# Mutating a minibinder against a carboxymuconolactone decarboxylase family protein

The target is a carboxymuconolactone decarboxylase family protein from Alphaproteobacteria.

Target sequence: MARYREITLAEMTPDQRRVHDLIVAGRRGRFGGPFQLLIRAPEICEHAAKLGEHLRWGTSLPDRLSELAIVTTAQFWRAQYEWYAHAPLAEKAGVPAAAIEAIRRGDTPSFELKDEALVYRVCTDLFKTRRLSDTTFNEAVTTLGETGLTEVIAIIGYYTLIGNILNVFRVAVPEGTTPPFPE

Starting binder sequence: DVEDELTEEFYAAIKREAPDFYQYLQDRGAPPRQIYQLLDEYMDENPDRLTAEERALFNRRLAYRSI

In silico complex, binder last:
Amino acid sequence: MARYREITLAEMTPDQRRVHDLIVAGRRGRFGGPFQLLIRAPEICEHAAKLGEHLRWGTSLPDRLSELAIVTTAQFWRAQYEWYAHAPLAEKAGVPAAAIEAIRRGDTPSFELKDEALVYRVCTDLFKTRRLSDTTFNEAVTTLGETGLTEVIAIIGYYTLIGNILNVFRVAVPEGTTPPFPE
Amino acid sequence: DVEDELTEEFYAAIKREAPDFYQYLQDRGAPPRQIYQLLDEYMDENPDRLTAEERALFNRRLAYRSI
Repeated sequence: MARYREITLAEMTPDQRRVHDLIVAGRRGRFGGPFQLLIRAPEICEHAAKLGEHLRWGTSLPDRLSELAIVTTAQFWRAQYEWYAHAPLAEKAGVPAAAIEAIRRGDTPSFELKDEALVYRVCTDLFKTRRLSDTTFNEAVTTLGETGLTEVIAIIGYYTLIGNILNVFRVAVPEGTTPPFPE
Repeated sequence: DVEDELTEEFYAAIKREAPDFYQYLQDRGAPPRQIYQLLDEYMDENPDRLTAEERALFNRRLAYRSI
């Protein structure tokens, strides 16, 4: 069962309302999802909203690579709502559907494109070993540049934060939707 | 841009599959950029009027924006 109640506009403090209004005015155009939880700490919520906006819409990465990193991160944490939201975006952005399904199952996906295989390996090496080998690091810089690698790492960390919020408060996929992961 | 394409697809689906919400938007002269905020308001105001199909469509499109 969920561990939170949605905070209504009438219930918001002045700081919560200010941050709510900033989020609605930004690229998202609405207040919801993980920000319903983060608003409990309005200063954290504000910084997370700004960082997330940049990571969604302001990086040097093609959406295909950003979304691949996001869904790989969501699977690692078994973050139901994060996967629910981003798996269709990943497919629309060009990540192969078979790869997305393999990731969901916890299987190793197959990629024909070298940049996809690299981004997936950066994610999984970080999760499995908490490091990148010299070989993977050098390949990542060659493929993505230092800026692109930094952006991938930031995406992994940000969506770990979001996934942890969603999992701790037990945010569910909508009623009538099959959860992507077992409990 | 993927998000622009999804918003265009959503607007077309609203006209076809969610006529009450389509009318809600038309009554307000709503530009596409306001659709998601107005959807939140519509769902809050009309909790008992949504079909299963409308609810699935709306929840999916709100999720794309929120995370």

All structures here are computed rather than measured, as is every judgment of whether a mutation strengthens binding, weakens it or leaves it alone.

Trial 1. The starting binder receives E5S, N59L, R60D and A63L, which together are predicted to impair binding severely. Beforehand, binder E5 forms a salt bridge with target K92, while in the binder's fourth helix N59 touches target P174, R60 hydrogen-bonds to target Y84, and A63 nestles against target Y81, Y84 and A85. The mutant cannot be placed reliably on the target. Leucine may crowd the alanine's site, but no single mutation can be blamed.

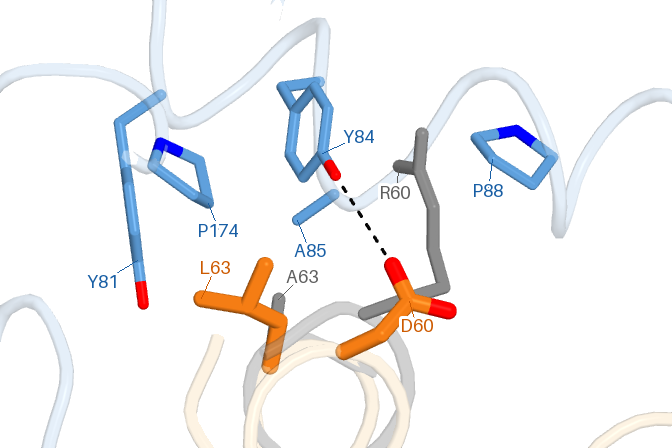
Binder mutations A63L and R60D near target Y81, Y84, A85 and P88, with old side chains gray, new ones orange and target residues blue. These views use one predicted model apiece and draw its polar contacts as dashes; the text goes by what most predictions agree on, which may be fewer bonds.

Trial 2. With L62Y alone, the design is expected to be a much weaker binder. Binder L62, in the fourth helix, lies against target R30 and hydrogen-bonds to it through the backbone. The mutant's position is too uncertain to read new contacts from, though tyrosine's larger, rigid ring plausibly fits this site poorly.

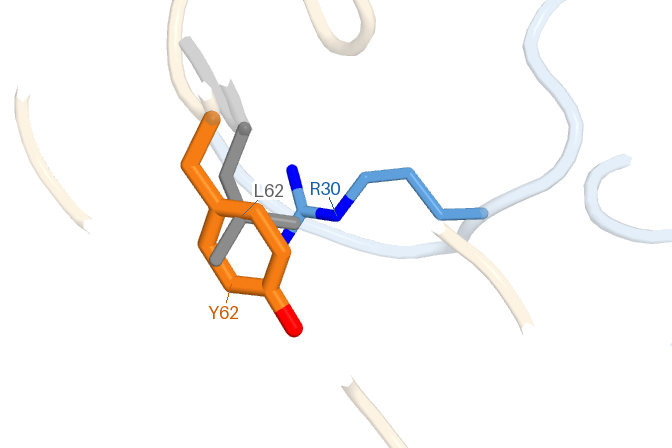
Binder mutation L62Y beside target R30.

Trial 3. Pairing N59D with L62F gives a far poorer predicted binder. Binder D59 still meets target P174, and F62 still rests on target R30, but the backbone hydrogen bond to R30 disappears, as does the one from binder R60 to target Y84. A ring at position 62 may shift the helix, although the two mutations are not separated here.

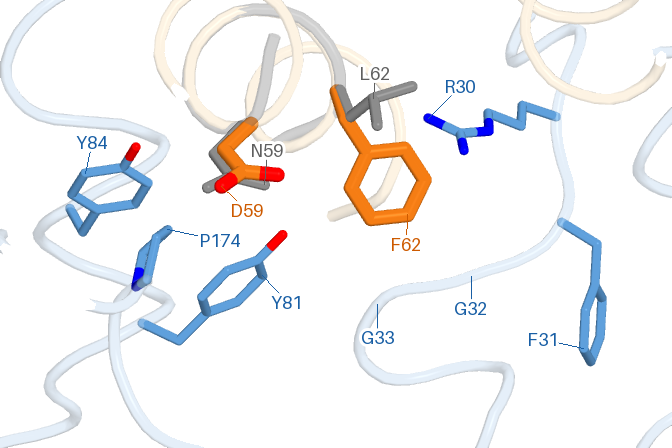
Binder mutations L62F and N59D with target R30, Y81, Y84 and P174.

Trial 4. D40I and R60I are predicted to impair binding. In the binder's third helix, D40 gives up its salt bridge with target R30 for simple packing. Binder I60 keeps its backbone hydrogen bond to target Y84, but lacks arginine's side-chain bond to that residue and its contact with target P88. Both mutations replace polar groups with hydrocarbon, a likely source of the cost.

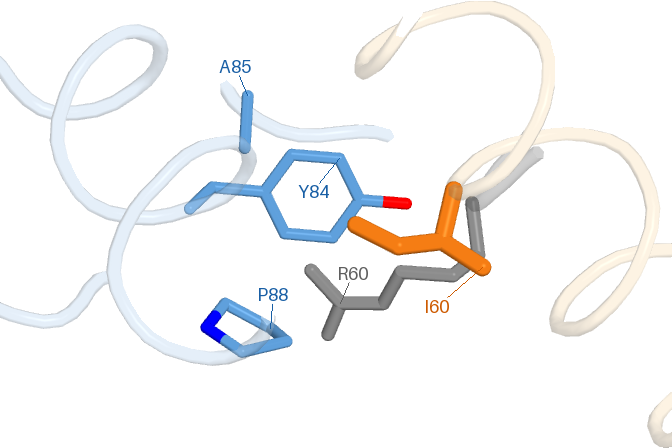
Binder mutation R60I near target Y84, A85 and P88.

Trial 5. A design carrying E3Q, R60I, A63V and Y64V is expected to be a weaker binder. Binder Q3 stays against target W57, and V63 keeps alanine's neighbors. Binder V64 touches target A85 and L89 where tyrosine touches P88 and L89, and I60 makes no hydrogen bond to target Y84. A looser hold on target Y84 and P88 may contribute.

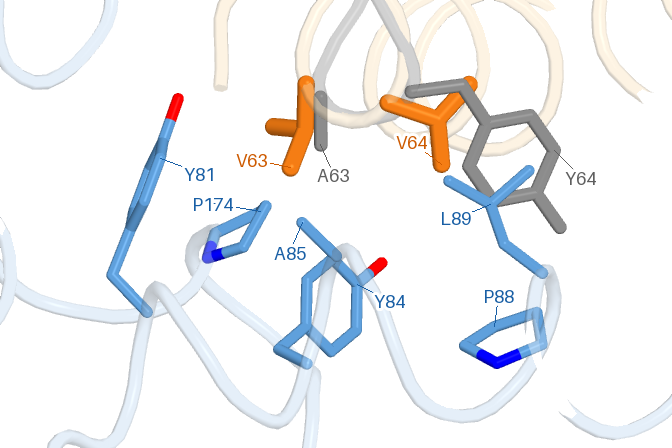
Binder mutations A63V and Y64V among target Y81, Y84, A85, P88 and L89.

Trial 6. Combining E5Y with R65D is predicted to impair binding greatly. Binder Y5 stays against target K92 but cannot form glutamate's salt bridge. Binder R65 hydrogen-bonds to the backbone of target R27 and R28 and leans on R30, whereas D65 only grazes R28. Aspartate is short and cannot donate side-chain hydrogen bonds to backbone carbonyls, so it probably suits this loop badly, though either mutation could matter.

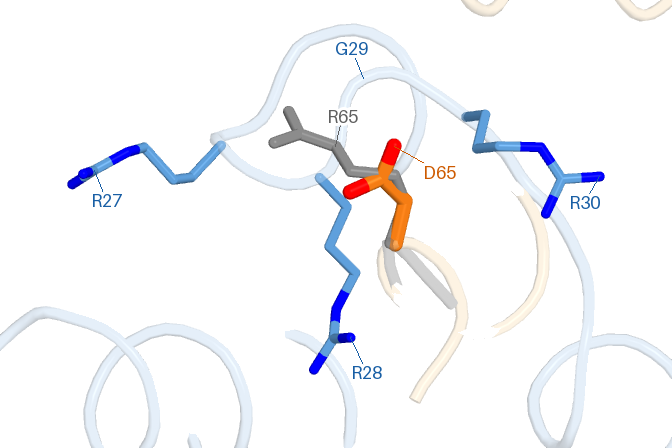
Binder mutation R65D beside target R27, R28, G29 and R30.

Trial 7. L62E by itself makes a much poorer predicted binder. Glutamate might seem a natural partner for target R30, yet leucine's packing and backbone hydrogen bond give way to a complex with no dependable arrangement. Opposite charge apparently cannot stand in for leucine's shape and nonpolar surface.

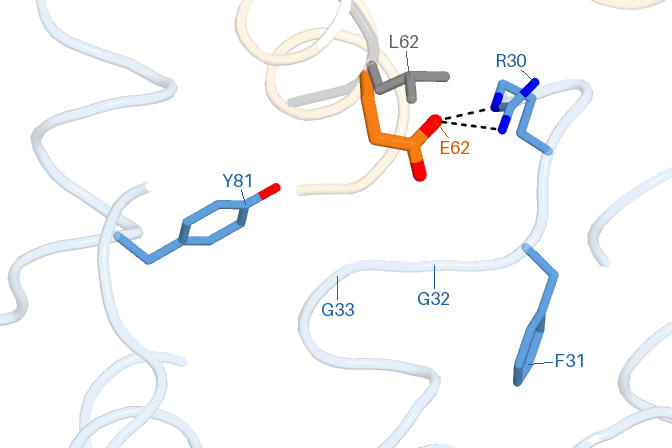
Binder mutation L62E with target R30, F31, G32, G33 and Y81.

Trial 8. With D40E and L62F, the design is expected to be a far weaker binder. Binder E40 preserves the salt bridge with target R30, while F62 again touches R30 without the backbone hydrogen bond. Binder E3 also leaves target W57. The parallel with trial 3 casts suspicion on phenylalanine without isolating it. The starting sequence remains the best design so far.

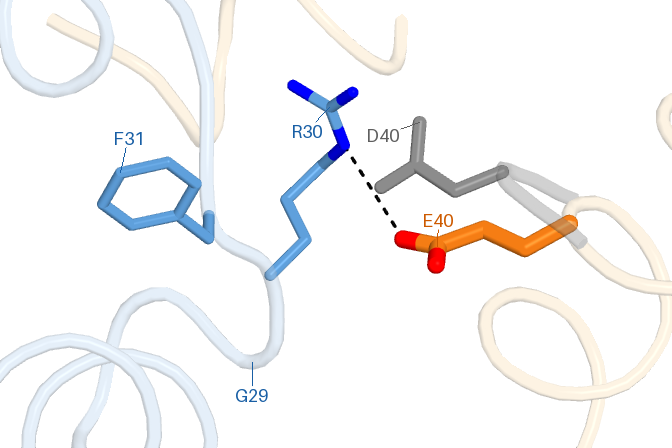
Binder mutation D40E near target G29, R30 and F31.

Trial 9. Together, D1S, N59D, R60Q and Y64M are predicted to improve binding. Serine at the binder's first position removes a negative charge near target D63, plausibly easing repulsion, and binder V2 gains a backbone hydrogen bond to D63. Binder D59 stays by target P174, and Q60 retains packing and a backbone bond with target Y84. Flexible binder M64 fits against target A85 and L89 instead of P88 and L89, keeping its backbone bond to target R56. The credit belongs to the set, and all four mutations are carried forward.

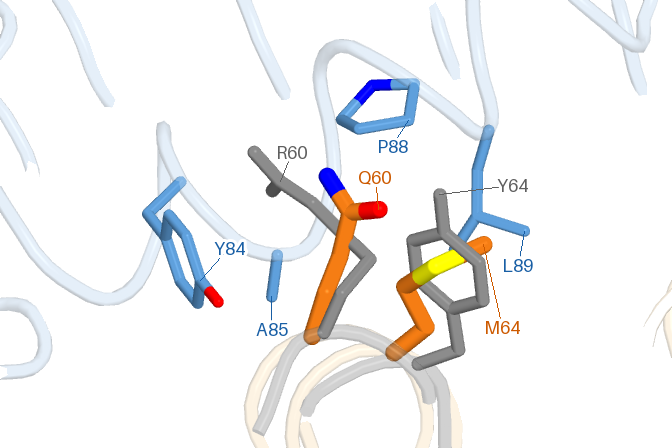
Binder mutations Y64M and R60Q with target Y84, A85, P88 and L89.

Trial 10. I67V, at the binder's C terminus, yields a better predicted binder. Valine, one carbon smaller, still sits among target P34, Y81, E82, A85 and H86 and keeps the backbone hydrogen bond to target Y159. It loses contact with target I162 and backbone bonds to target R56 and H86. These losses do not explain the gain, though the smaller residue may fit more easily. V67 joins the best design so far.

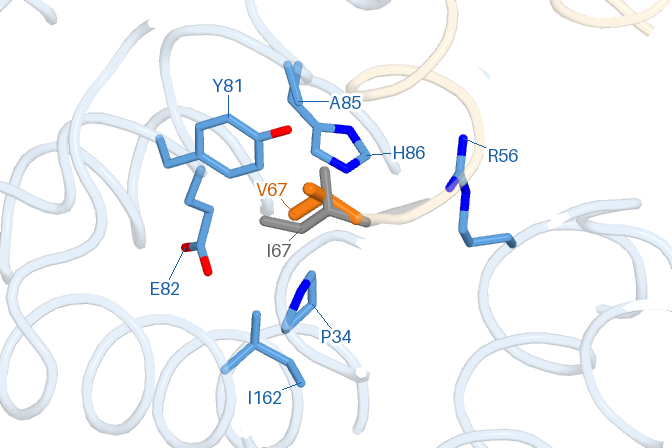
Binder mutation I67V among target P34, Y81, E82, H86 and I162.

Trial 11. E3D and L62D are predicted to impair binding sharply. In the best design so far, binder E3 forms a salt bridge with target R56 and a hydrogen bond with target W57; the shorter D3 still touches W57 but pairs with target R27 instead. Binder D62 gains a salt bridge to target R30 yet loses the backbone bond. As in trial 7, an acid seems a poor substitute for leucine, although E3D may share the blame.

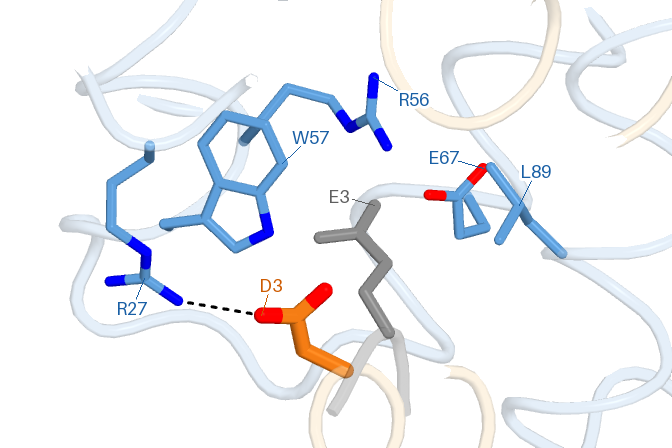
Binder mutation E3D near target R27, R56, W57, E67 and L89.

Trial 12. V2Y and E5K, both in the binder's first helix, leave predicted binding about the same. Binder Y2 keeps valine's contacts with target D63, K92 and A93, trading a backbone bond to D63 for a hydrogen bond to the backbone of target L89. Binder E5 only brushes target K92 by now, and K5 finds no lasting partner. Gains and losses may cancel, and neither mutation is kept.

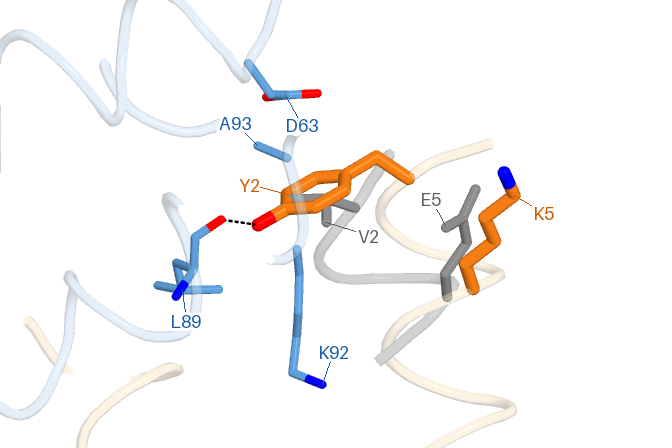
Binder mutations V2Y and E5K with target D63, L89, K92 and A93.

Trial 13. With R55K, the design is expected to bind about as well as before. Neither arginine nor lysine at this position in the binder's fourth helix makes a persistent contact with the target, and the positive charge is conserved, which probably explains the indifference. The binder retains R55.

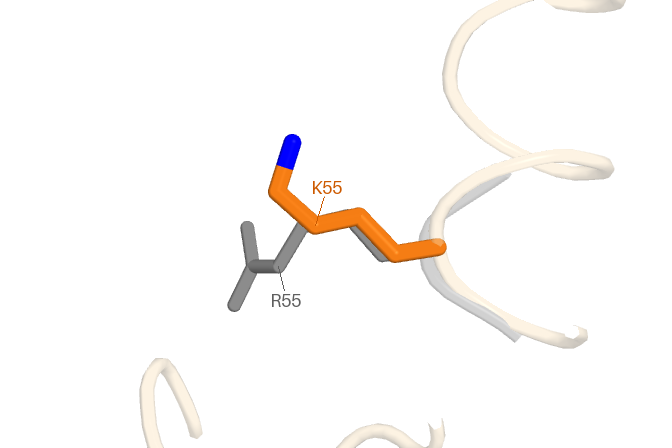
Binder mutation R55K, with no target residue near enough to draw.

Trial 14. V2M, E9Y, D40Q and M64F produce a much poorer predicted binder. The salt bridge from binder E9 to target K92 vanishes, and that from binder D40 to target R30 becomes a hydrogen bond. Binder M2 lacks the backbone bond to target D63, while F64 keeps target L89 but loses A85. Losing the charge pairs is a plausible cause, entangled with the other changes.

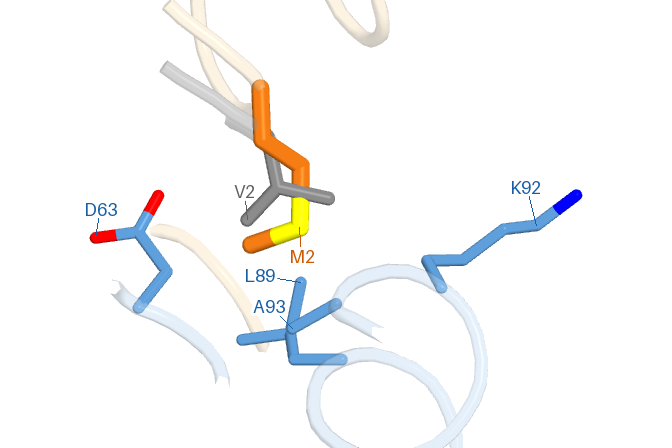
Binder mutation V2M near target D63, L89, K92 and A93.

Trial 15. E3S and L6V, in the binder's first helix, are expected to give a stronger binder. Binder S3 only skims target R56, W57 and L89, surrendering glutamate's salt bridge and hydrogen bond but also removing a negative charge near target E67. Binder V6 keeps target K92 and lets go of L89. Meanwhile, binder S1 gains a hydrogen bond to target W57, and V2 reaches target L89. Less repulsion and less bulk may let the helix settle differently. Both mutations are carried forward.

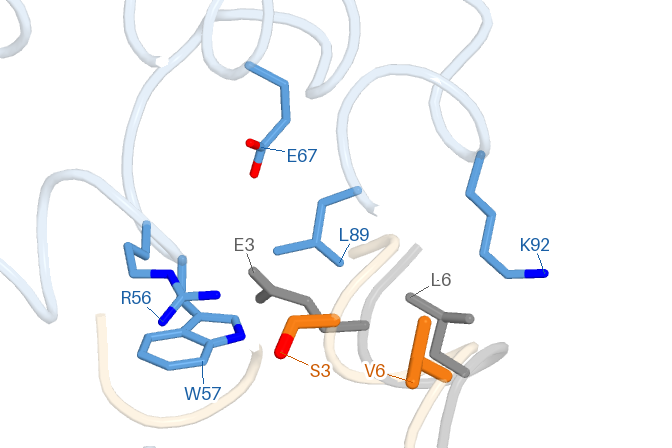
Binder mutations E3S and L6V with target R56, W57, E67, L89 and K92.

Trial 16. Q37M is predicted to leave binding essentially unchanged. In the binder's third helix, either residue lies against target V24 and forms a backbone-to-backbone hydrogen bond with target G29. Neither interaction needs glutamine's amide, which likely explains the tolerance. Q37 stays in the binder.

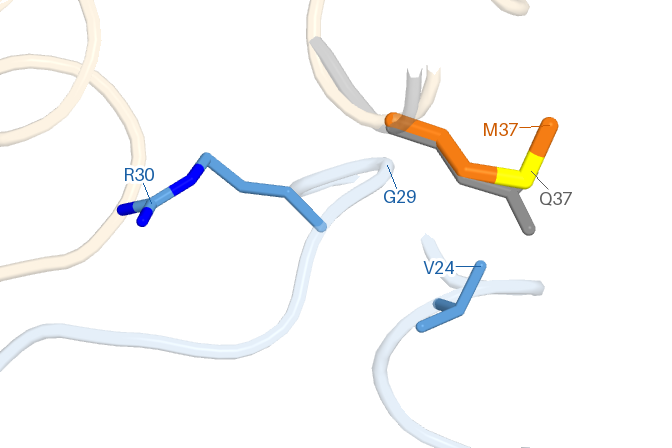
Binder mutation Q37M near target V24, G29 and R30.

Trial 17. E5I gives a comparable predicted binder. Glutamate and isoleucine alike make only glancing contact with target K92, suggesting that this position now contributes little. Binder V6 loses its contact with K92, and V67 loses a backbone bond it has regained with target H86, without evident cost. The mutation is not kept.

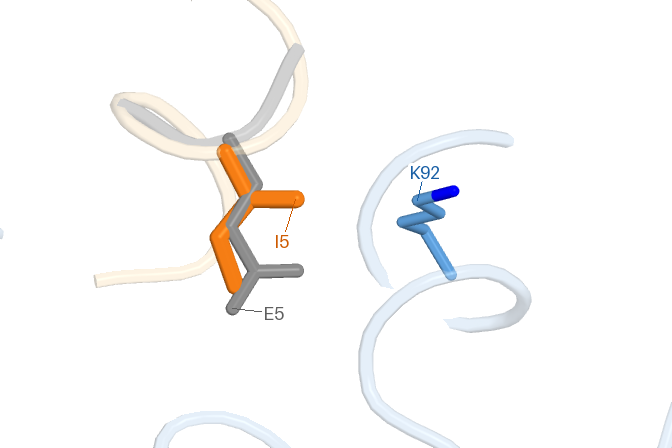
Binder mutation E5I beside target K92.

The best design overall comes from trial 15 and carries D1S, E3S, L6V, N59D, R60Q, Y64M and I67V. It is expected to be a much stronger binder than the starting design, and its interface is modeled with confidence.

Final binder sequence: SVSDEVTEEFYAAIKREAPDFYQYLQDRGAPPRQIYQLLDEYMDENPDRLTAEERALFDQRLAMRSV

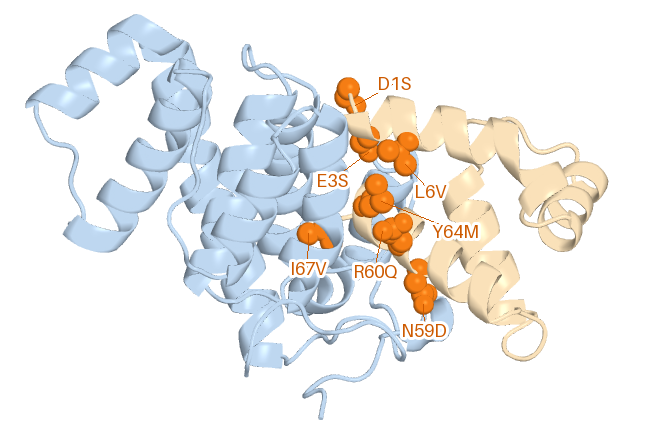
The whole final complex, with the target pale blue, the binder pale orange and the side chains that differ from the start as orange spheres.

The predictions favor a binder whose fourth helix and C terminus carry much of the interface. Against the target loop from R27 to R30, they favor leucine at binder position 62, arginine at 65 and, from the third helix, aspartate at 40. The case for leucine is firmest, since every design with an aromatic or acidic residue there is a far poorer predicted binder. Positions 40 and 65 change only alongside other mutations.

Along the target helix from Y81 to L89, the favored combination is polar glutamine at binder position 60, small alanine at 63, flexible methionine at 64 and compact valine at 67. Of these, only valine's advantage is shown by a single mutation.

At the binder's N terminus, the predictions favor small, uncharged residues at positions 1 and 3, near target D63 and E67, with valines at 2 and 6 and glutamate at 9 meeting target K92. Binder positions 5, 37 and 55 tolerate the single substitutions tried. The changes to avoid, on these predictions, are rings or acids at 62 and, less certainly, reversing the charge at 65, placing acids beside the target's acids, or giving up the salt bridges to target R30 and K92.